Interviewer: A tryptophan in a loop stands out at this site. The target is a peptidase C-terminal archaeal/bacterial domain-containing protein from Actinomycetes, possibly just one domain of it, with this sequence: MRLNVPAGTRTLTITASGGTGNADLYYSPTTWATTTSSTQRSTGTGNAETLTVANPPAGYNYISLYGSQAFAGASVKVQY

The binder is an antibody Fv, numbered sequentially along each chain, and it starts as: VH: EVQLVESGGGLVKPGGSLRLSCAASGFTFSDYPMSWVRQTPEKRLEWVATILPDGIPFYFPDSVQGRFTISRDNAKNSLYLQMNSLRAEDTAVYYCARIELTPESPFLDSWGQGTTVTVSS VL: DIVMTQTPLSLSVTPGQPASISCKSSQSPENSIIVIDVNWYLQKPGQSPQLLIYLDSNRASGVPDRFSGSGSGTDFTLKISRVEAEDVGVYYCLQSNVPPGTFGGGTKVEIK

Predicted starting complex, target first:
């Protein structure tokens, strides 16, 4: 997902929750977030993941959910 | 020239299985994320599965989760869709498609000709 | 999932006349930080879909300049300035920013 972050944003909080399987959160301030391009990640069991990004750059920021397979119904909430 | 050729479609009974294949040529297959998209008899398009260049699966819709598996063999320039526990609503033309990945957003830039899957008693 | 609502469902156009197709996303205004971009495809009779417009307004290679895309937020438009016989088929919009990628229901374009 691509986000348009307002200038002056101090904290970007990204929460994944719900659904089935095992999804992990990935964040990049500059490009589509992958397992190799991300600068921050939240990994764990299940789909309940939280990332907190301090002082994100204004403009486009990127978040992704990836799993080893078979995650479904997970939702992503963004607070800023 | 990008070419994507799907195969493995056919008629199958509910609860059956099929494995679809996609042969890729004309580009460096291992550099691109790949996807399966299906078109129902009503002509509705549905994104079915995505796989990253390194073989990591990306999100499945609820309608196929747990039943379908996407995989790739970069040495053979091939993409696969394993479909299990097939249902009548899985009846569709299945397209192999290439994803162009940009900093802004991914999009489908090339499609194969499709292979037809019919699930019927 | 993001629902893409496409209007009209069908369009009958006199050759040489303009056509306009709308695509609207179901994204909530409260989540306006999430960017939706739209890609447009044409499926000619008996063919697979082919890319026309990517990332709202960029024409794909080999696409005539009579095709243009516009829009932002939740409202997106494909315009054909002068419809030709080769433009017949079903047009689809796609968003692929919010997984899973979702298509509009399609707009059938016919020549009158």
């Amino acid at each position: 997902m691509r986000l348009n972050v307002p200038a002056g944003t101090r904290t970007l909080t990204i929460t994944a929750s719900g659904g089935t399987g095992n999804a992990d959160l990935y964040y990049s301030p500059t490009t589509w977030a992958t397992t190799t391009s991300s600068t921050q990640r939240s990994t764990g069991t299940g789909n309940a993941e939280t990332l907190t990004v301090a002082n994100p750059p204004a403009g486009y920021n990127y978040i992704s959910l990836y799993g080893s397979q078979a995650f479904a119904g997970a939702s992503v909430k963004v607070q800023y | 020239e990008v070419q994507l050729v799907e195969s493995g479609g056919g008629l199958v009974k509910p609860g059956g299985s099929l494995r679809l294949s996609c042969a890729a040529s004309g580009f460096t297959f291992s550099d691109y994320p790949m996807s399966w998209v299906r078109q129902t008899p009503e002509k509705r398009l549905e994104w079915v599965a995505t796989i990253l260049p390194d073989g990591i699966p990306f999100y499945f819709p609820d309608s196929v989760q747990g039943r379908f598996t996407i995989s790739r063999d970069n040495a053979k320039n091939s993409l696969y869709l394993q479909m299990n526990s097939l249902r009548a609503e899985d009846t569709a033309v299945y397209y192999c498609a290439r994803i162009e990945l940009t900093p802004e957003s991914p999009f489908l830039d090339s499609w194969g000709q499709g292979t037809t899957v019919t699930v019927s008693s | 999932d993001i629902v893409m609502t496409q209007t009209p469902l069908s369009l009958s156009v006199t050759p040489g006349q303009p056509a306009s197709i709308s695509c609207k996303s179901s994204q909530s205004p409260e989540n306006s930080i999430i960017v939706i971009d739209v890609n447009w495809y044409l499926q000619k009779p008996g063919q697979s879909p082919q890319l026309l417009i990517y990332l709202d307004s960029n024409r794909a290679s080999g696409v005539p300049d009579r095709f243009s895309g516009s829009g932002s937020g939740t409202d997106f438009t494909l315009k054909i300035s002068r419809v030709e016989a080769e433009d017949v088929g079903v047009y689809y919009c796609l968003q692929s920013n919010v997984p899973p990628g979702t298509f509009g229901g399609g707009t059938k374009v016919e020549i009158k």

How do the two meet?

Designer: That tryptophan, target W32, lies against CDR-H3. CDR-H2 covers target T35, Y66 and F71, while CDR-L1 pairs with the target's N-terminal strand. All structures and binding effects here are calculated estimates that experiments would have to confirm.

Interviewer: What does VL N31Q do in CDR-L1?

Designer: It is predicted to be neutral. The asparagine has no stable contact, whereas the longer glutamine reaches target K77 and hydrogen bonds to the backbone of V78. Those contacts bring no clear advantage, so the starting design stays.

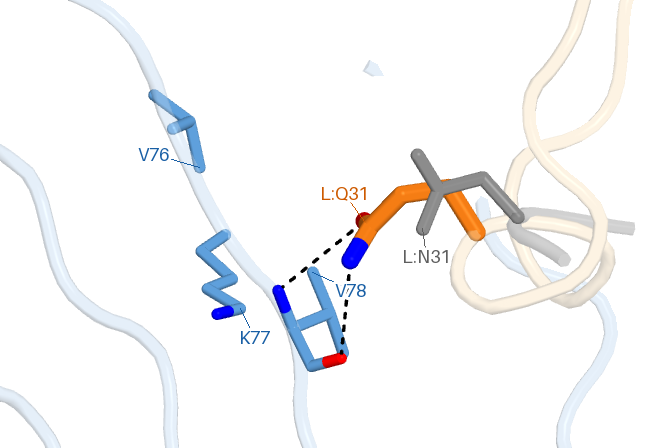
VL N31Q near target V76, K77 and V78, with the old side chain gray, the new one orange and target residues blue. These views use one predicted model apiece and draw its polar contacts as dashes; the text follows the consensus of the predictions, so the two can differ.

Interviewer: And VH I56M, in CDR-H2?

Designer: Computed binding is about the same. The branched isoleucine rests on target T35, but the mutant's pose is too uncertain to say what the more flexible methionine does. It isn't kept.

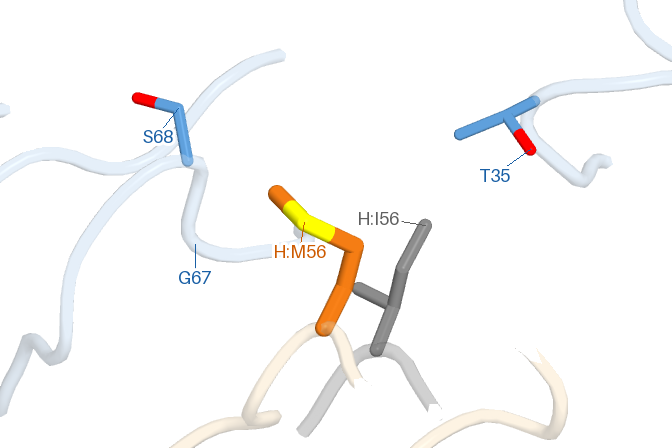
VH I56M with target T35, G67 and S68.

Interviewer: What about VH L101Y in CDR-H3, together with VL I34T in CDR-L1?

Designer: The pair is predicted to be neutral and is set aside. VH L101 lies against target W32, and VL I34 against M1 and L3. One side chain becomes aromatic, the other smaller and more polar, but no reliable pose shows how either is accommodated.

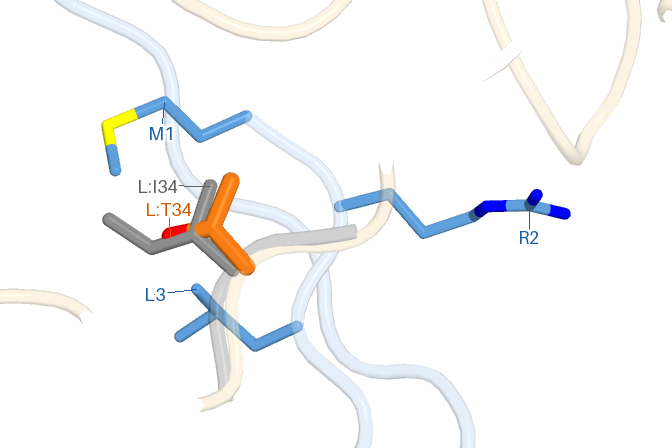
VL I34T with target M1, R2 and L3.

Interviewer: How does VH L52Y in CDR-H2 fare with VL V35Q in CDR-L1?

Designer: Computed binding goes down, so both are dropped. VH L52 touches target Y66. VL V35 forms a backbone hydrogen bond with target R2 and sits among R2, L3, N4 and Y60. Larger, more polar side chains may fit these spots poorly, but the mutant's placement is uncertain and either substitution could be responsible.

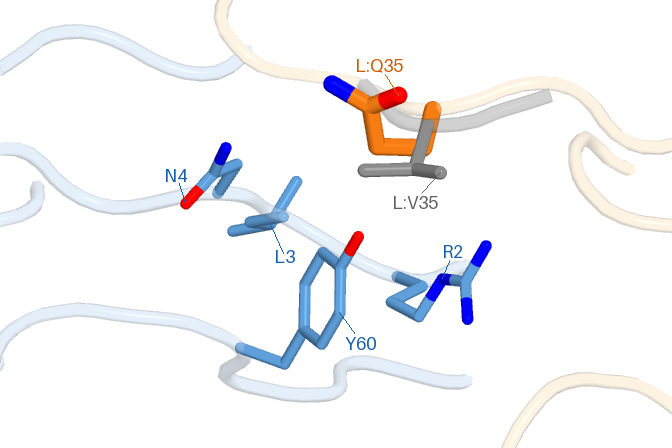
VL V35Q with target R2, L3, N4 and Y60.

Interviewer: What happens with VH S105G, in CDR-H3?

Designer: It is predicted to be beneficial, and this mutant becomes the best design so far. Serine and glycine both only graze target W32. Nearby, though, VH P103 gains a backbone-to-backbone hydrogen bond with W32, while VH E104 loses contact with target R2. My inference is that glycine's conformational freedom lets the loop settle against the tryptophan's backbone.

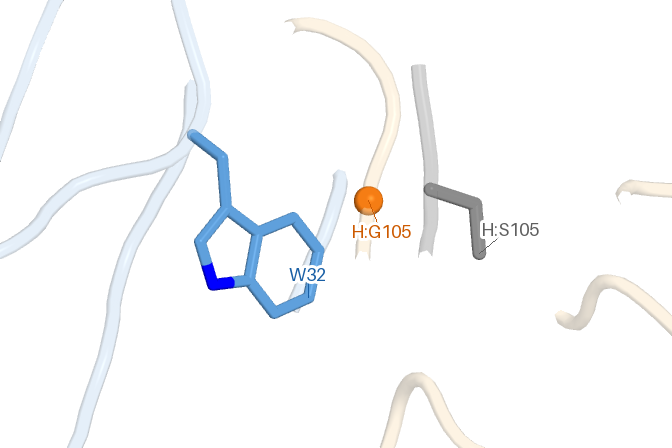
VH S105G beside target W32.

Interviewer: On that background, what of VL D37Y in CDR-L1 and VL V98I in CDR-L3?

Designer: Computed binding hardly moves, and neither is retained. Tyrosine trades the aspartate's salt bridge with target R2 for packing against that arginine, and isoleucine only brushes target M1, where valine sits snugly. VL V35 also stops packing against R2 but gains a hydrogen bond to it through its own backbone. The gains and losses may cancel.

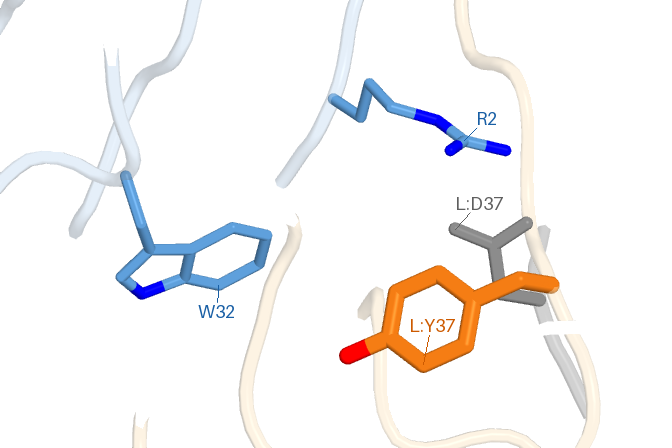
VL D37Y with target R2 and W32.

Interviewer: And VH L52V combined with VH G105P?

Designer: The calculation disfavors them, so the best design so far stands. Valine shortens the side chain that meets target Y66, and proline restricts the backbone beside W32. Either could plausibly hurt, but there is no dependable pose to check.

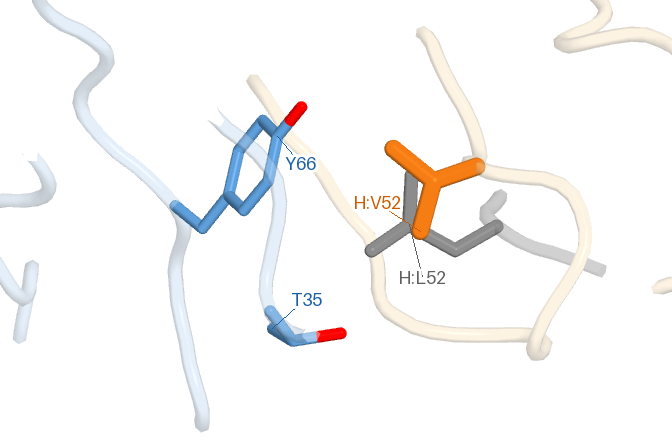
VH L52V with target T35 and Y66.

Interviewer: What if two CDR-H3 prolines go, with VH P103G and VH P106A?

Designer: That is predicted to be deleterious, and both prolines stay. VH P103 makes the backbone bond to target W32, and VH P106 leans on the same residue. The mutant can't be placed with confidence, but losing both rings probably loosens the loop and removes nonpolar surface.

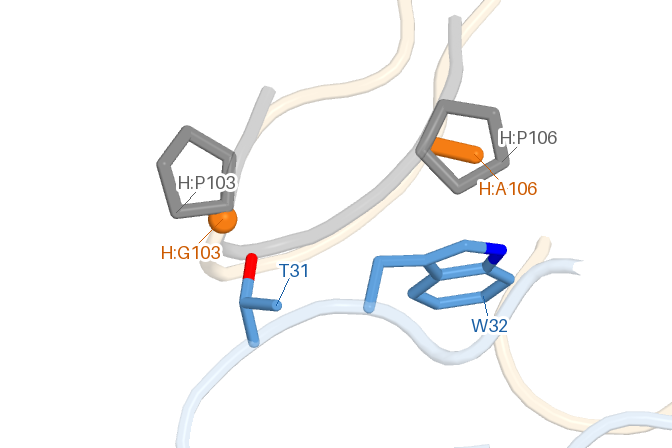
VH P103G and P106A with target T31 and W32.

Interviewer: Back in CDR-H2, what does VH D54S do?

Designer: Computed binding is essentially unchanged, and the aspartate remains. Neither residue holds a steady contact with the target in this setting. A distant contact between VL I33 and target V78 disappears without evident cost.

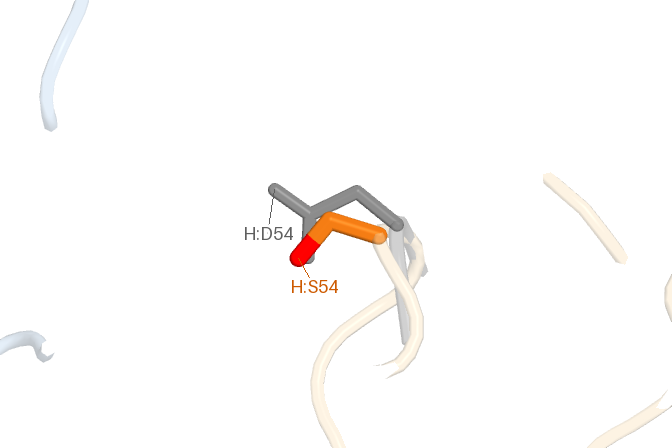
VH D54S, with the old binder overlaid on the new pose and no target residue near enough to draw.

Interviewer: In the same loop, how about VH P57I with VH Y59Q?

Designer: Computed binding goes up sharply, making this the best design so far. The proline has no stable contact, but isoleucine lies against target G67, Q69 and A70 and bonds backbone to backbone with G67. Unlike proline, it has a backbone NH to offer. The tyrosine touches target A72, whereas glutamine runs along F71 through A74, hydrogen bonding to the backbone of G73 and A74.

Around them, VH D54 gains a hydrogen bond to target T35 and VH I56 contacts T35 and Y66, although VH F58 leaves L65. The whole loop seems better seated, but this mutant alone can't divide the credit.

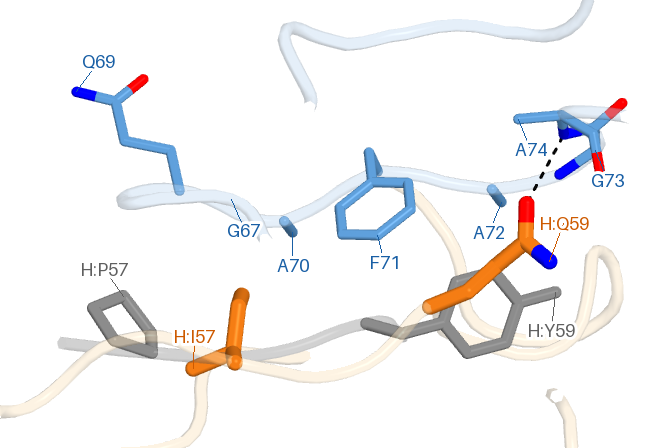
VH P57I and Y59Q with target G67 and Q69 through A74.

Interviewer: What comes of VH D54T together with VH G105L?

Designer: The calculation strongly disfavors the pair, and it is discarded. VH D54 now bonds to target T35, which an uncharged, branched threonine might not manage. Leucine adds bulk beside W32 and removes glycine's freedom. With no trustworthy pose, both explanations are conjecture.

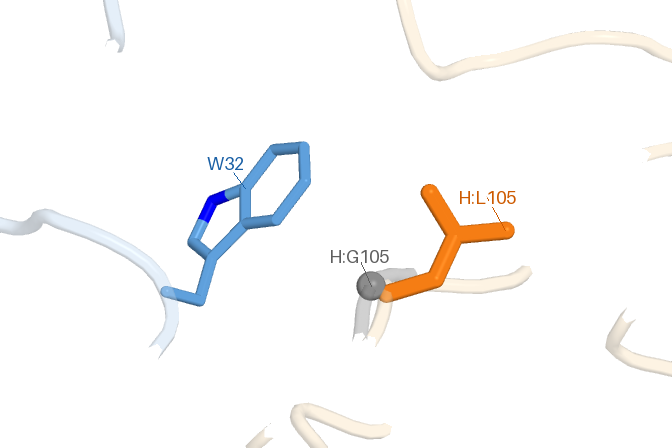
VH G105L beside target W32.

Interviewer: And VH F58Q with VH Q59Y?

Designer: Computed binding goes down steeply, so neither is kept. Glutamine at VH 58 keeps the phenylalanine's contact with target Y66, adds F71 and bonds to the backbone of L65. But tyrosine at VH 59 touches only A70, giving up the bonds to G73 and A74, and VH I57 loses its packing against G67, Q69 and A70. Those losses appear to outweigh the gains.

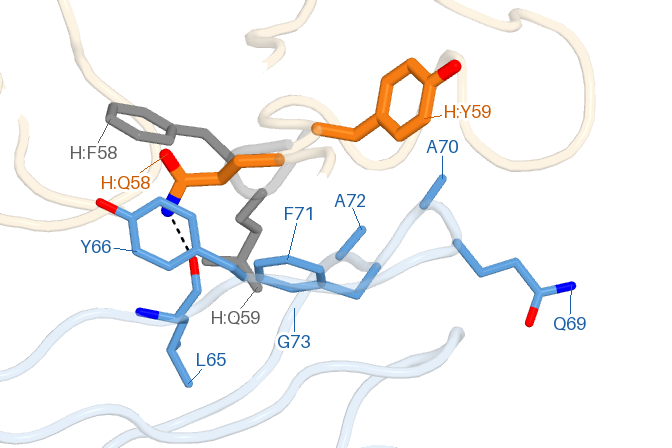
VH F58Q and Q59Y with target L65, Y66 and Q69 through G73.

Interviewer: What about VH E104P paired with VL D37E?

Designer: They are predicted to be deleterious and aren't carried forward. VH E104 touches target R2 in the best design so far, and proline replaces that with a hydrogen bond from its backbone. The longer acid at VL 37 preserves the salt bridge to R2. Farther off, VL V35 and N97 gain contacts, but VH I57 slips from target G67 and VH Q59 from A72 and G73. The local contacts don't explain the drop, though the looser CDR-H2 might.

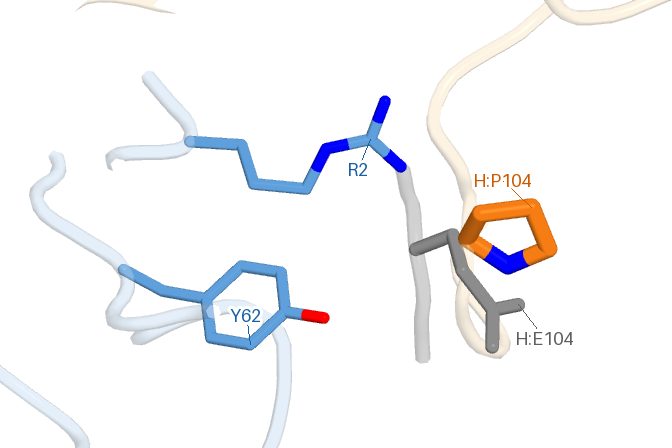
VH E104P with target R2 and Y62.

Interviewer: How does VH P33F in CDR-H1 do alongside VH I56S?

Designer: The calculation favors this mutant, which becomes the best design so far. Phenylalanine reaches target T34, where proline has no lasting contact. Serine gives up the isoleucine's packing against T35 and Y66, and only skims them and G67. The new aromatic contact may drive the gain, or the smaller serine may ease the fit, but neither substitution appears alone.

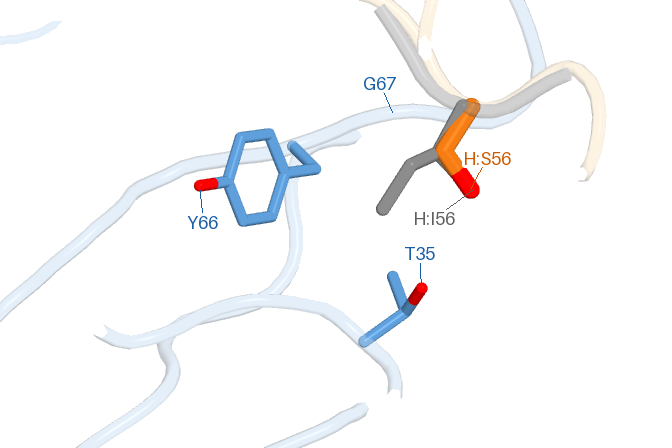
VH I56S with target T35, Y66 and G67.

Interviewer: What follows from VH P106I with VL I33M?

Designer: The predicted effect is neutral, so they are left out. Isoleucine meets target W32 as proline does. Methionine keeps VL I33's contacts with target L3, N4 and Y80, including the backbone bond to N4, and extends to V5, L12 and V78. Meanwhile VH Q59 loses packing against A72 through A74, which may offset that.

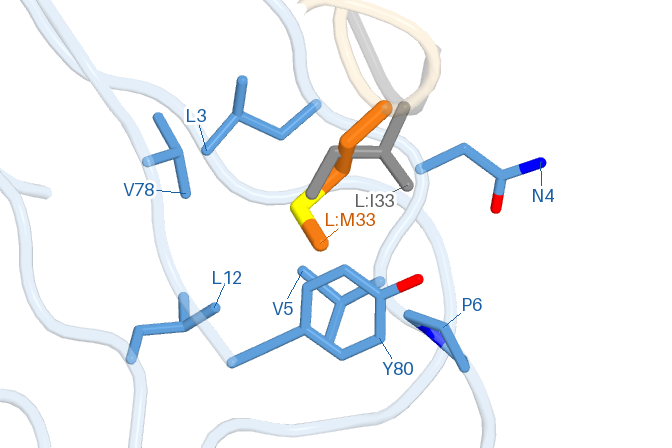
VL I33M with target L3 through P6, L12, V78 and Y80.

Interviewer: And VH P106I with VL N31Q instead?

Designer: Computed binding stays level, and the design is unchanged. Isoleucine again touches target W32, while glutamine has no stable contact in place of the asparagine's faint one with V78. VH L101 picks up target T34 and VL P99 picks up M1, but VH E104 loses R2. Either nonpolar residue seems acceptable at VH 106.

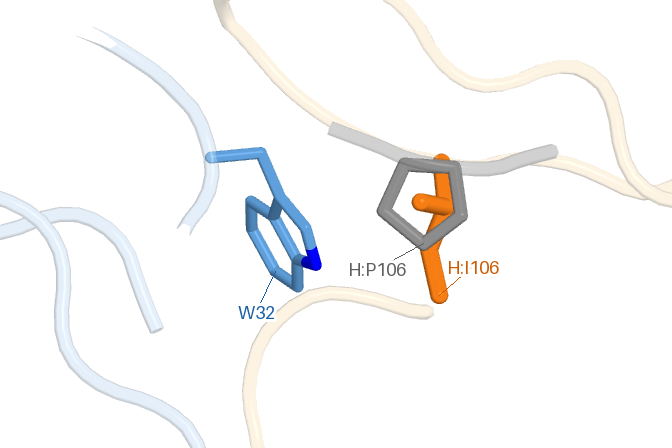
VH P106I beside target W32.

Interviewer: What does VH Q59Y do by itself?

Designer: It is predicted to be strongly deleterious, so glutamine stays. Tyrosine keeps only the contact with target F71, losing A72 through A74 and both backbone hydrogen bonds. New contacts from VH Q65 to target A70 and VL V35 to L3 don't compensate. This isolates VH 59, and suggests that a slender amide can satisfy this loop's backbone where a bulky ring cannot.

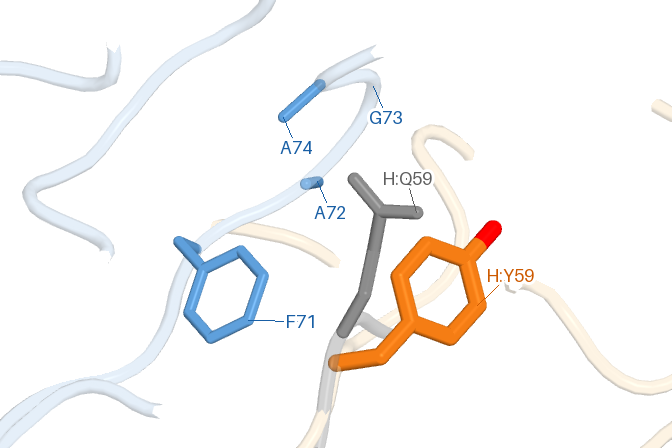
VH Q59Y with target F71 through A74.

Interviewer: And VL N31Q together with VL I33M?

Designer: The calculation shows no real preference, and neither is adopted. Glutamine swaps the light touch on target V78 for a hydrogen bond to the backbone of V76. Methionine retains the isoleucine's contacts and adds V5 and L12. Extra reach from this part of CDR-L1 again seems to bring little.

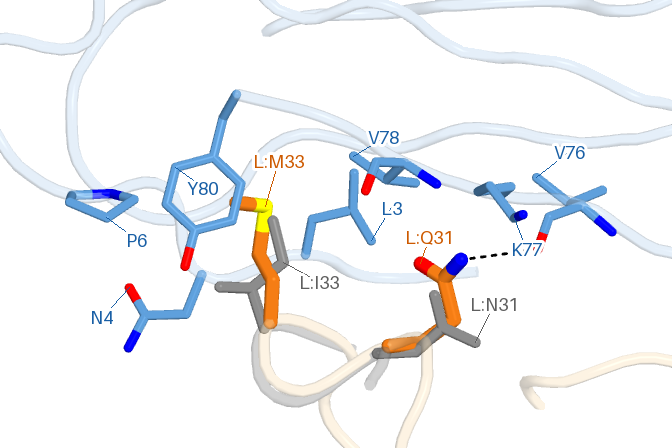
VL N31Q and I33M with target L3, N4, P6, V76 through V78 and Y80.

Interviewer: Which design comes out best overall?

Designer: The one with VH P33F, I56S, P57I, Y59Q and S105G, and an unchanged VL. Its predicted binding is far better than the starting design's, and its modelled interface is confident. Its sequence is: VH: EVQLVESGGGLVKPGGSLRLSCAASGFTFSDYFMSWVRQTPEKRLEWVATILPDGSIFQFPDSVQGRFTISRDNAKNSLYLQMNSLRAEDTAVYYCARIELTPEGPFLDSWGQGTTVTVSS VL: DIVMTQTPLSLSVTPGQPASISCKSSQSPENSIIVIDVNWYLQKPGQSPQLLIYLDSNRASGVPDRFSGSGSGTDFTLKISRVEAEDVGVYYCLQSNVPPGTFGGGTKVEIK

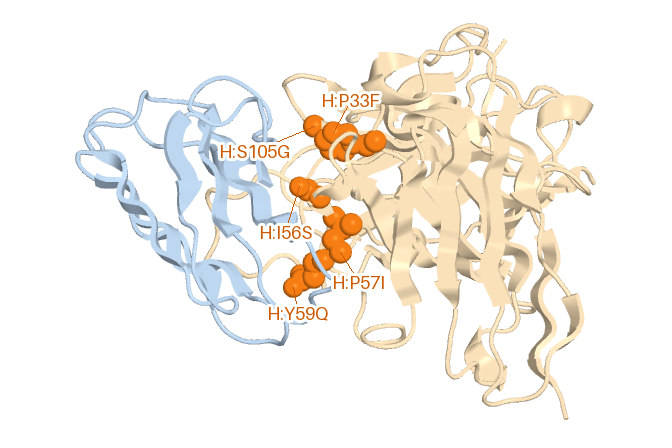
The final complex, with the target pale blue, the binder pale orange and side chains that differ from the start as orange spheres.

Interviewer: So what does this target want from a binder?

Designer: The predictions most clearly favor glutamine at VH 59, bonding to the backbone of target G73 and A74. Beside it, VH I57 and F60 pair with the backbone of G67 and F71, and hydrophobic VH L52 and F58 cover Y66. VH D54 supplies a hydrogen bond to T35, and aromatic VH F33, favored together with a small VH S56, meets T34.

Around target W32, they favor glycine at VH 105, the backbone bond from VH P103, and nonpolar side chains at VH 101 and 106. Along the target's N-terminal strand, the modelled interface uses hydrophobic VL I33, I34 and V35, backbone pairing, and VL D37 opposite R2, though that salt bridge may be replaceable.

Above all, the predictions argue against tyrosine at VH 59. They also disfavor removing the prolines at VH 103 and 106 together. Proline at VH 104, proline or leucine at VH 105, threonine at VH 54, tyrosine or valine at VH 52, glutamine at VL 35 and glutamate at VL 37 all call for caution, though each appears only within a disfavored pair.